The target is a bacterial polymerase nucleotidyl transferase domain-containing protein.

Target sequence: MKTLEEIKEWLVQHQSVLQERYQIRELGIFGSYIRQEQTESSDVDVLVEFSKTPSLLKFVNLENYLSDNLGVKVDLVHKAGLKPRIGKRILAEVVYL

Starting minibinder: QLTMNEQILLNAKKEYKKLKKILKSGKESPDKRKKDKKKLKLLGKLMKKMKKKMKKYFKNDDDDDQ

This is the structural model for those sequences.
Amino acid sequence: MKTLEEIKEWLVQHQSVLQERYQIRELGIFGSYIRQEQTESSDVDVLVEFSKTPSLLKFVNLENYLSDNLGVKVDLVHKAGLKPRIGKRILAEVVYL
Amino acid sequence: QLTMNEQILLNAKKEYKKLKKILKSGKESPDKRKKDKKKLKLLGKLMKKMKKKMKKYFKNDDDDDQ
Repeated sequence: MKTLEEIKEWLVQHQSVLQERYQIRELGIFGSYIRQEQTESSDVDVLVEFSKTPSLLKFVNLENYLSDNLGVKVDLVHKAGLKPRIGKRILAEVVYL
Repeated sequence: QLTMNEQILLNAKKEYKKLKKILKSGKESPDKRKKDKKKLKLLGKLMKKMKKKMKKYFKNDDDDDQ
């Protein structure tokens, strides 16, 4: 099972490629990995903000790319358009890279 | 106003309708038709996935305000 630190290191190391290929403005980690409540079945929750609206295919390709390279299921979440209640909770705990 | 996720799904719906119209026309070569059928099937699957994610994190369409 990958640790939060291993996940953060990979994302930082590949940040330039992710930004160029997927037009990402910002990445953050939230959820169980940040709260240290993760299990072996837990998804890694990743908050993303794009500089340009991606296609559906591109969004899902990014999610799969992260999952494949991190060896854990990634739940990719857009920062824009979050529901008020869950959005407030996510933004309060998110750790940006 | 549309959120970025709503815009993504709207654009996908437009592409889905466009592909269905092209396939219904019968004017494509066999190779292109095969590619477009695969793309349509994939796009439908991805739209379902995005709708589930939107329900969890984004728009709440279940109840009207009282």

All structures and effects described here are a structural model's predictions, unverified by experiment.

## Variant 1: N5F, Y57L, N60Q

These changes fell in the binder's first helix, second helix and tail loop, respectively. The starting design had no reliable placement on the target, so the old residues had no assignable contacts. Together, the changes appeared inconsequential for predicted binding, and the placement stayed uncertain.

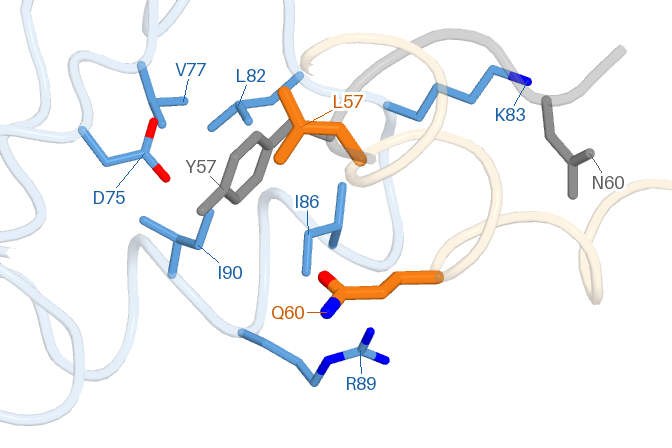
Y57L and N60Q near target D75, L82, K83 and I86, with old side chains gray, new ones orange and target residues blue. Here and below, any dashes link polar atoms that lie close in one sampled model; the description keeps to bonds found in a majority of the models.

## Variant 2: M4R, I8T, L43K

Hydrophobic M4 and I8 in helix 1 and L43 in helix 2 became charged or polar. The variant showed poorer predicted binding, still without a clear docking position. Losing nonpolar surface may have hurt.

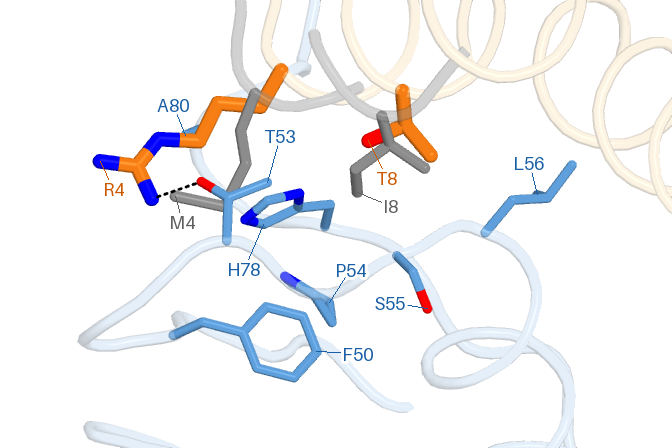
I8T and M4R near target T53, P54, L56 and H78.

## Variant 3: K56F

A lysine late in helix 2 became aromatic. With this change, binding was expected to stay level with the running best. The added ring did not settle the binder onto the target.

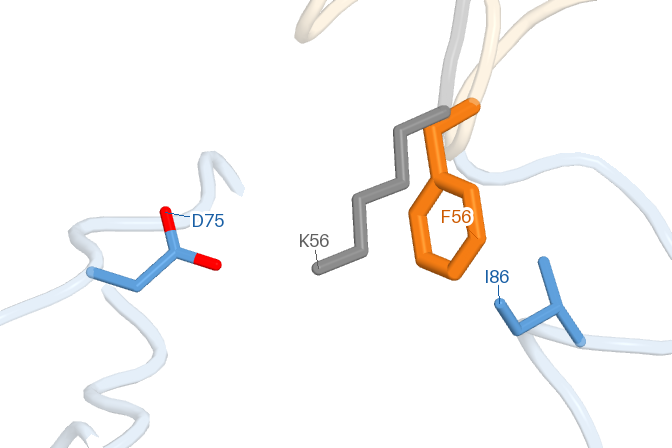
K56F near target D75 and I86.

## Variant 4: I8K, M50Y, Y57S

Helix 1 gained a charge, while helix 2 gained one ring and lost another. The predicted consequence was weakened binding. No dependable complex emerged to explain why.

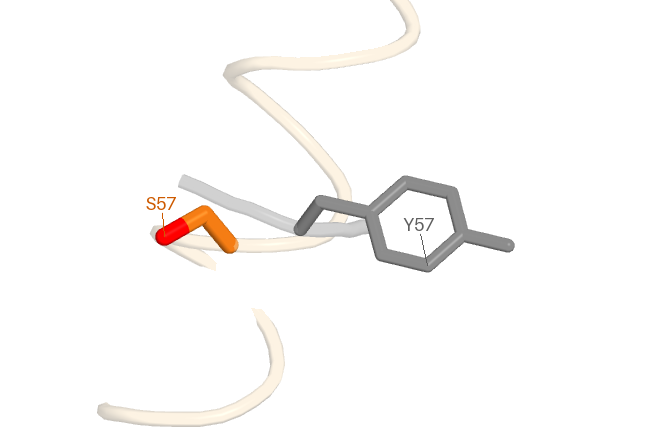
Y57S, with the old binder laid onto the new pose and no target residue close enough to draw.

## Variant 5: L46N, K56L, K59V

A helix 2 leucine became polar, and lysines in helix 2 and the tail became hydrophobic. With these introduced, predicted affinity held steady. The binding mode remained unresolved.

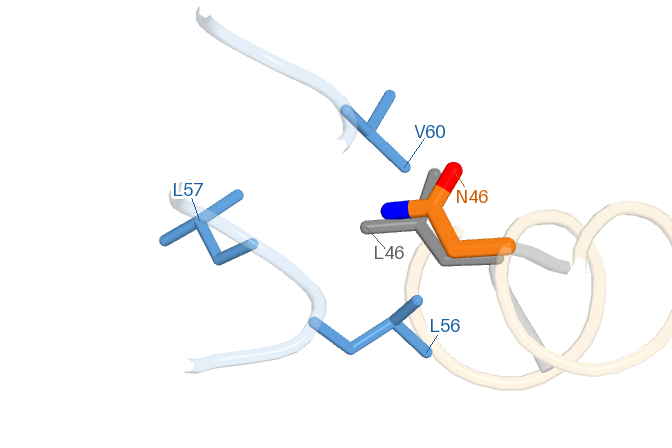
L46N near target L56, L57 and V60.

## Variant 6: N5H, L42V, K56Q

This set put an imidazole in helix 1, and shortened a leucine and removed a charge in helix 2. It appeared to make little difference to modelled binding, and the docking was still ambiguous.

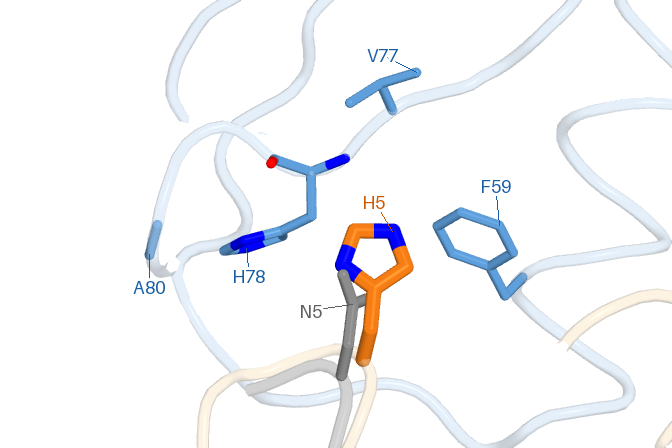
N5H near target F59, V77, H78 and A80.

## Variant 7: Q7H, F58T

Histidine replaced a helix 1 glutamine, and the ring ending helix 2 gave way to a small polar side chain. The variant showed essentially unchanged predicted binding, again with no trustworthy contacts.

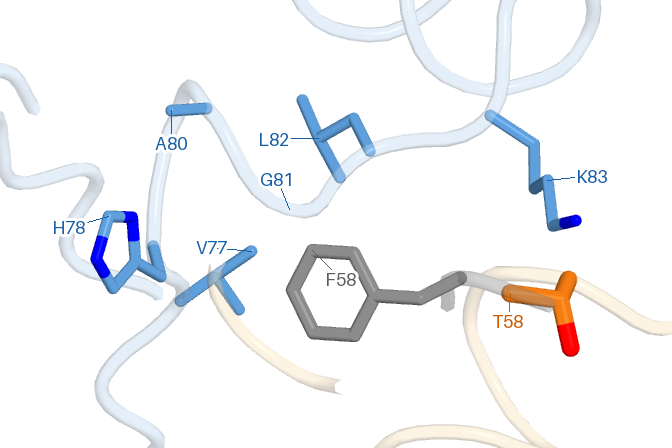
F58T near target H78, G81, L82 and K83.

## Variant 8: N5T, L46W, F58E

Threonine entered helix 1, while helix 2 took a bulky indole and an acid. Binding was expected to decrease relative to the running best. Either bulk or charge could have been responsible, but the placement was too uncertain to tell.

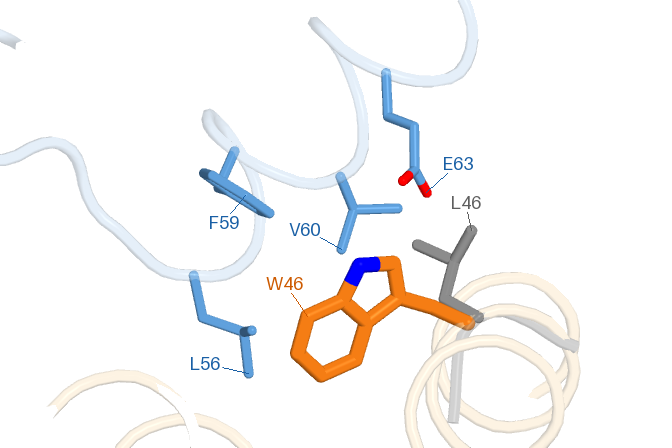
L46W near target L56, F59, V60 and E63, with the old binder laid onto the new pose.

## Variant 9: K53F

Phenylalanine replaced a helix 2 lysine, with the predicted consequence of weakened binding. Although neither design docked convincingly, this single change suggested that a flexible, positive side chain suited the position better than a ring.

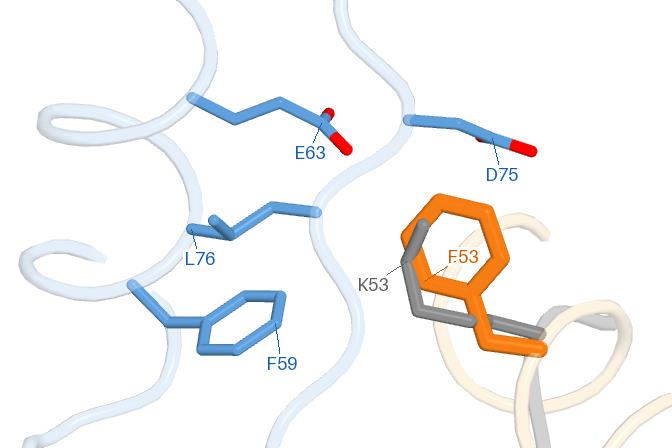
K53F near target F59, E63, D75 and L76.

## Variant 10: L46N, F58Y

In helix 2, a leucine became a polar amide and the terminal ring gained a hydroxyl. With both introduced, predicted affinity rose, and this variant replaced the starting design as the running best.

The binder now had a defined position. Its N46 lay against target L56 and V60, while Y58 hydrogen-bonded to the backbone of target H78 and nestled against H78, G81 and L82. Phenylalanine's side chain cannot make that bond, and L46N had brought no gain in variant 5. That hints at a role for tyrosine in this background, but neither change was tested alone.

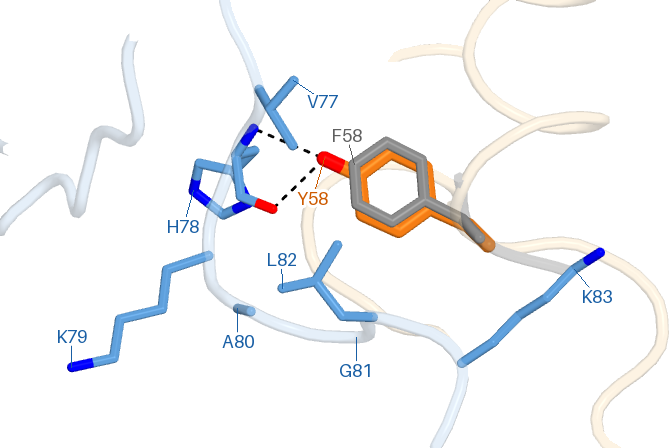
F58Y near target H78, G81 and L82.

## Variant 11: K59T

In the binder's tail, K59 only grazed target K83. K59T appeared inconsequential for predicted binding and was not kept. Threonine made equally marginal contact, suggesting that any repulsion between the lysines had cost little.

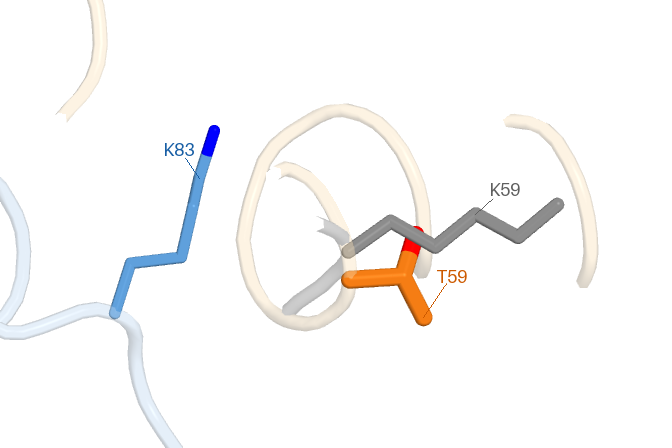
K59T beside target K83.

## Variant 12: K35E

Binder K35, in helix 2, had no lasting contact with the target. The K35E variant showed about the same computed binding. Glutamate found no partner either, probably explaining why the charge reversal was tolerated.

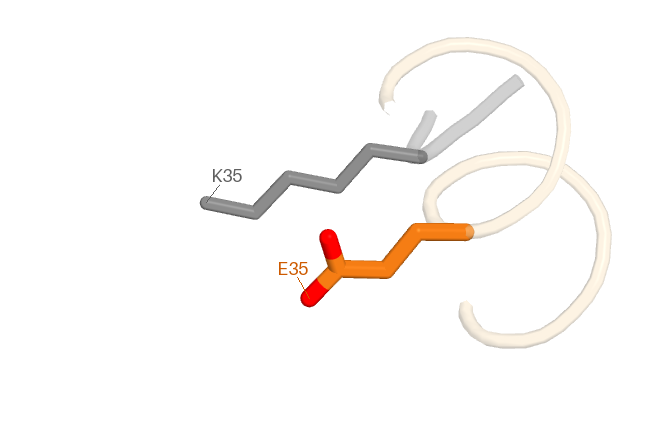
K35E, with no target residue close enough to draw.

## Variant 13: I8L, K53S, Y57L

In helix 1, I8 rested on target T53, P54 and L56. In helix 2, K53 formed salt bridges with target E63 and D75, lay against F59 and L76, and hydrogen-bonded to the L76 backbone. Binder Y57 hydrogen-bonded to target D75, packed among V77, L82, I86 and I90, and shared a backbone hydrogen bond with K83.

Once all three were changed, binding was expected to decrease, and the binder lost its defined placement. Serine cannot form lysine's salt bridges, which fits the decline with K53F. Leucine also lacks tyrosine's ring and hydroxyl, so the loss cannot be assigned to one change.

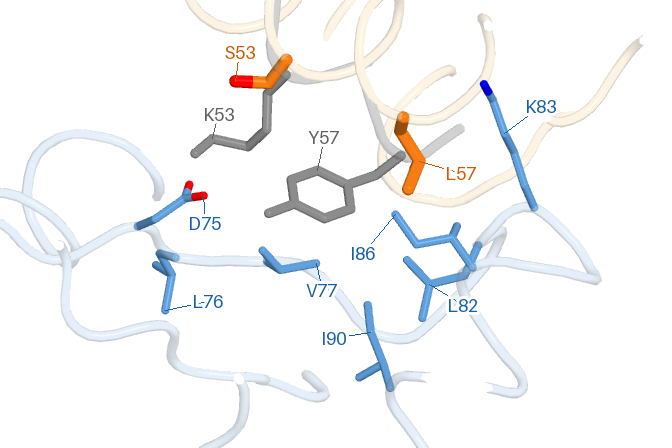
Y57L and K53S near target D75, L76, L82 and I86, with the variant laid onto the earlier design's pose.

## Variant 14: G44A, K48P, K59T

G44 and K48 in helix 2 had no stable target contacts, and K59 in the tail just brushed target K83. The predicted consequence was strengthened binding, and all three changes were carried forward.

A44 and P48 stayed off the interface, while the T59 backbone hydrogen-bonded to target K83. Binder L43 gained contact with target L57, and binder K49 lost its salt bridge to target E63. Since K59T alone was neutral, the helix changes probably contributed. Alanine favors helices and proline tends to bend them, so they may have adjusted how helix 2 met the target.

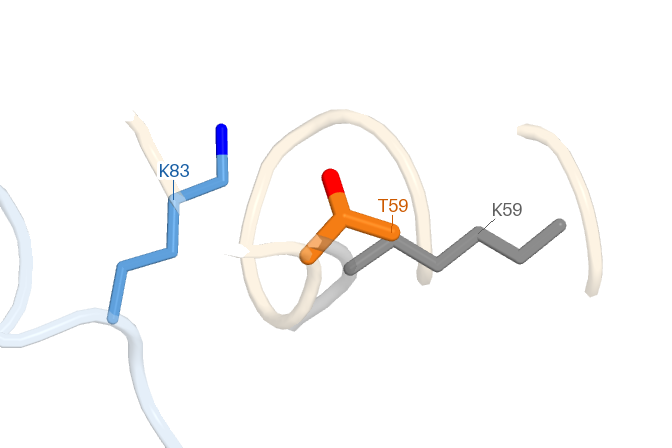
K59T beside target K83.

## Variant 15: K14L

Binder K14, in helix 1, did not consistently touch the target. With K14L introduced, predicted affinity held steady. Leucine did not engage the target either, so its hydrophobic surface presumably went unused.

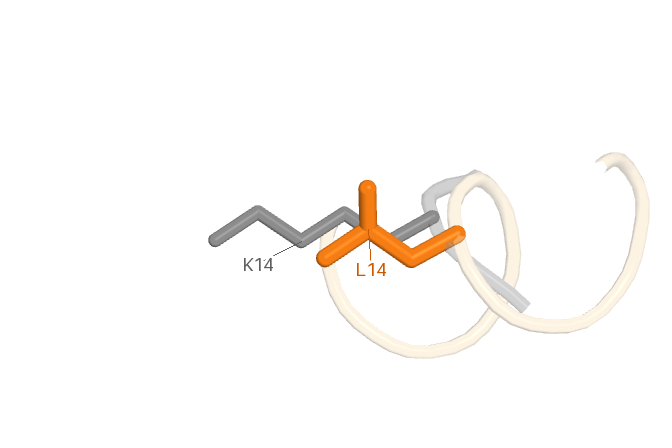
K14L, with no target residue close enough to draw.

## Variant 16: Y58F, T59V, D61S

Binder Y58 contacted target H78, G81 and L82. In the tail, T59 and D61 held target K83 through a backbone hydrogen bond and a salt bridge, respectively. The changes appeared neutral for predicted binding and were not retained.

F58 now leaned on target K83, while V59 and S61 only skimmed target K83 and I86, respectively. Binder N5 traded a hydrogen bond with target A80 for one with H78, and binder Y57 lost its packing against target L82. The new contacts may have offset the losses. Evidently the Y58 hydroxyl was dispensable in this setting.

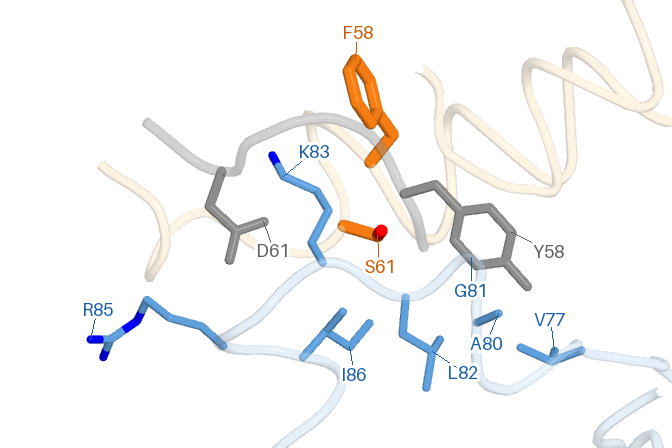
Y58F and D61S near target G81, L82, K83 and I86.

## Variant 17: M54Q

Binder M54, in helix 2, made no persistent target contact. The M54Q variant showed far better predicted binding and became the running best.

Glutamine made no steady contact either. Elsewhere, binder M4 gained packing against target A80, and binder N5 lost its hydrogen bond to that residue's backbone. These small shifts do not explain so large a gain, though an indirect effect on the arrangement of the helices is possible.

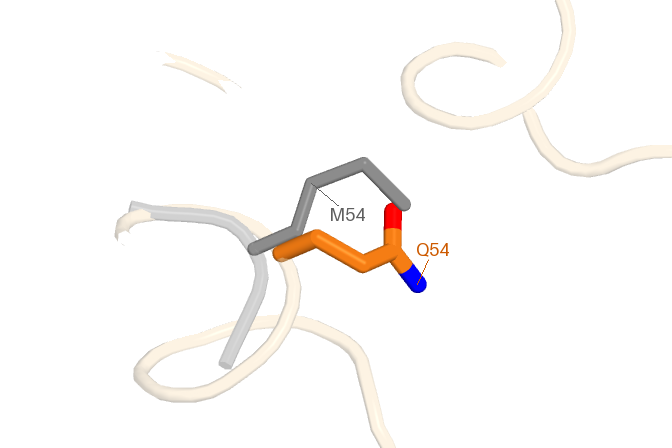
M54Q, with no target residue close enough to draw.

## Variant 18: M4S, I8E, M50L

In helix 1, M4 lay against target T53, H78 and A80, and I8 against target P54 and L56. In helix 2, M50 covered target L56 and F59. With these changed, binding was expected to fall far below the running best.

S4 lost steady contact, E8 only grazed the target, and L50 sat on target L56 and V60. Binder N5 also let go of target H78, and binder N46 of target L56. A small polar residue and an acid likely suited this largely nonpolar patch poorly. That agrees with variants 2 and 4, although none isolated these positions.

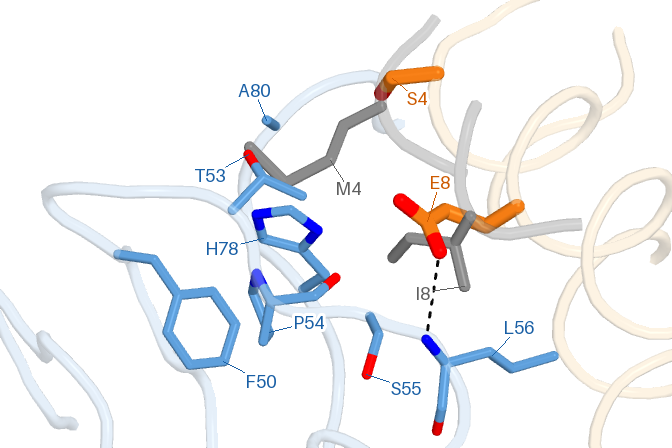
I8E and M4S near target T53, P54, L56, H78 and A80.

## Variant 19: K37R

Binder K37, in helix 2, had no regular partner on the target. The predicted consequence of K37R was preserved binding. Arginine kept the charge and also stayed off the interface, which probably left little to change.

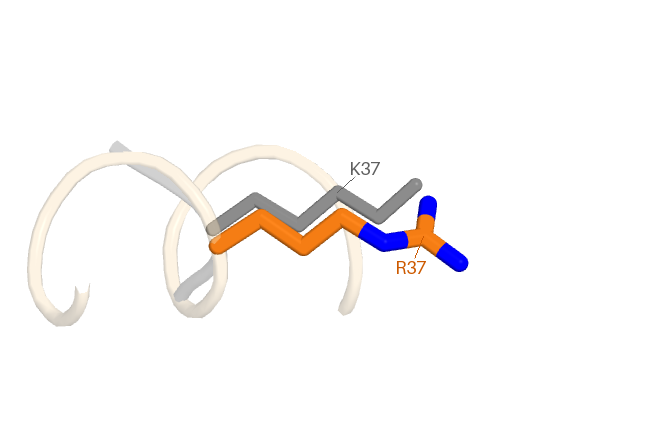
K37R, with no target residue close enough to draw.

## What the predictions favor

The best design was variant 17, carrying G44A, L46N, K48P, M54Q, F58Y and K59T. It had a confidently modelled interface and was predicted to bind far better than the start.

Final sequence: QLTMNEQILLNAKKEYKKLKKILKSGKESPDKRKKDKKKLKLLAKNMPKMKKKQKKYYTNDDDDDQ

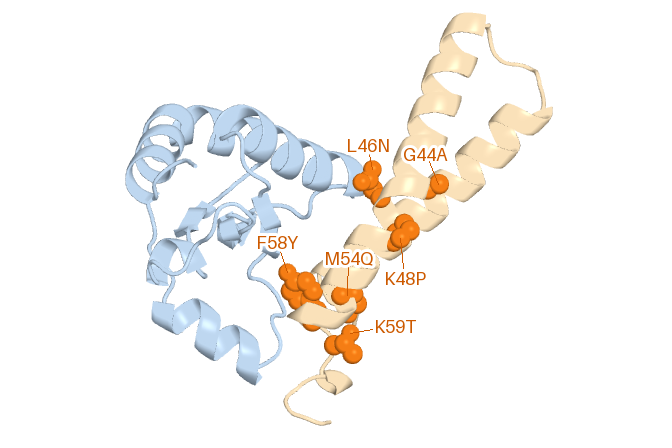
The final complex, with the target pale blue, the binder pale orange and side chains that differ from the start as orange spheres.

The predictions favor mostly nonpolar cover for the target's L56, L57, F59 and V60 patch. Binder I8, A12, L42, L43, M47 and M50 supplied it, with polar N46 accommodated alongside. Nearby, hydrophobic M4 and hydrogen-bonding N5 of the binder met target H78.

They also favor a long, positive side chain at binder position 53 for target E63 and D75. Binder K49 again paired with E63 in the final complex. Tyrosine at binder position 57 served both target D75 and the hydrophobic group of V77, L82, I86 and I90. An aromatic residue at binder position 58 and backbone hydrogen bonds to target K83 completed that end.

Away from the interface, the models favor glutamine at binder position 54 and the A44/P48 pair, tested only with T59, while the changes at 14, 35 and 37 mattered little. They argue against removing the charge at 53, or putting polar or charged residues in place of the hydrophobic ones at 4 and 8.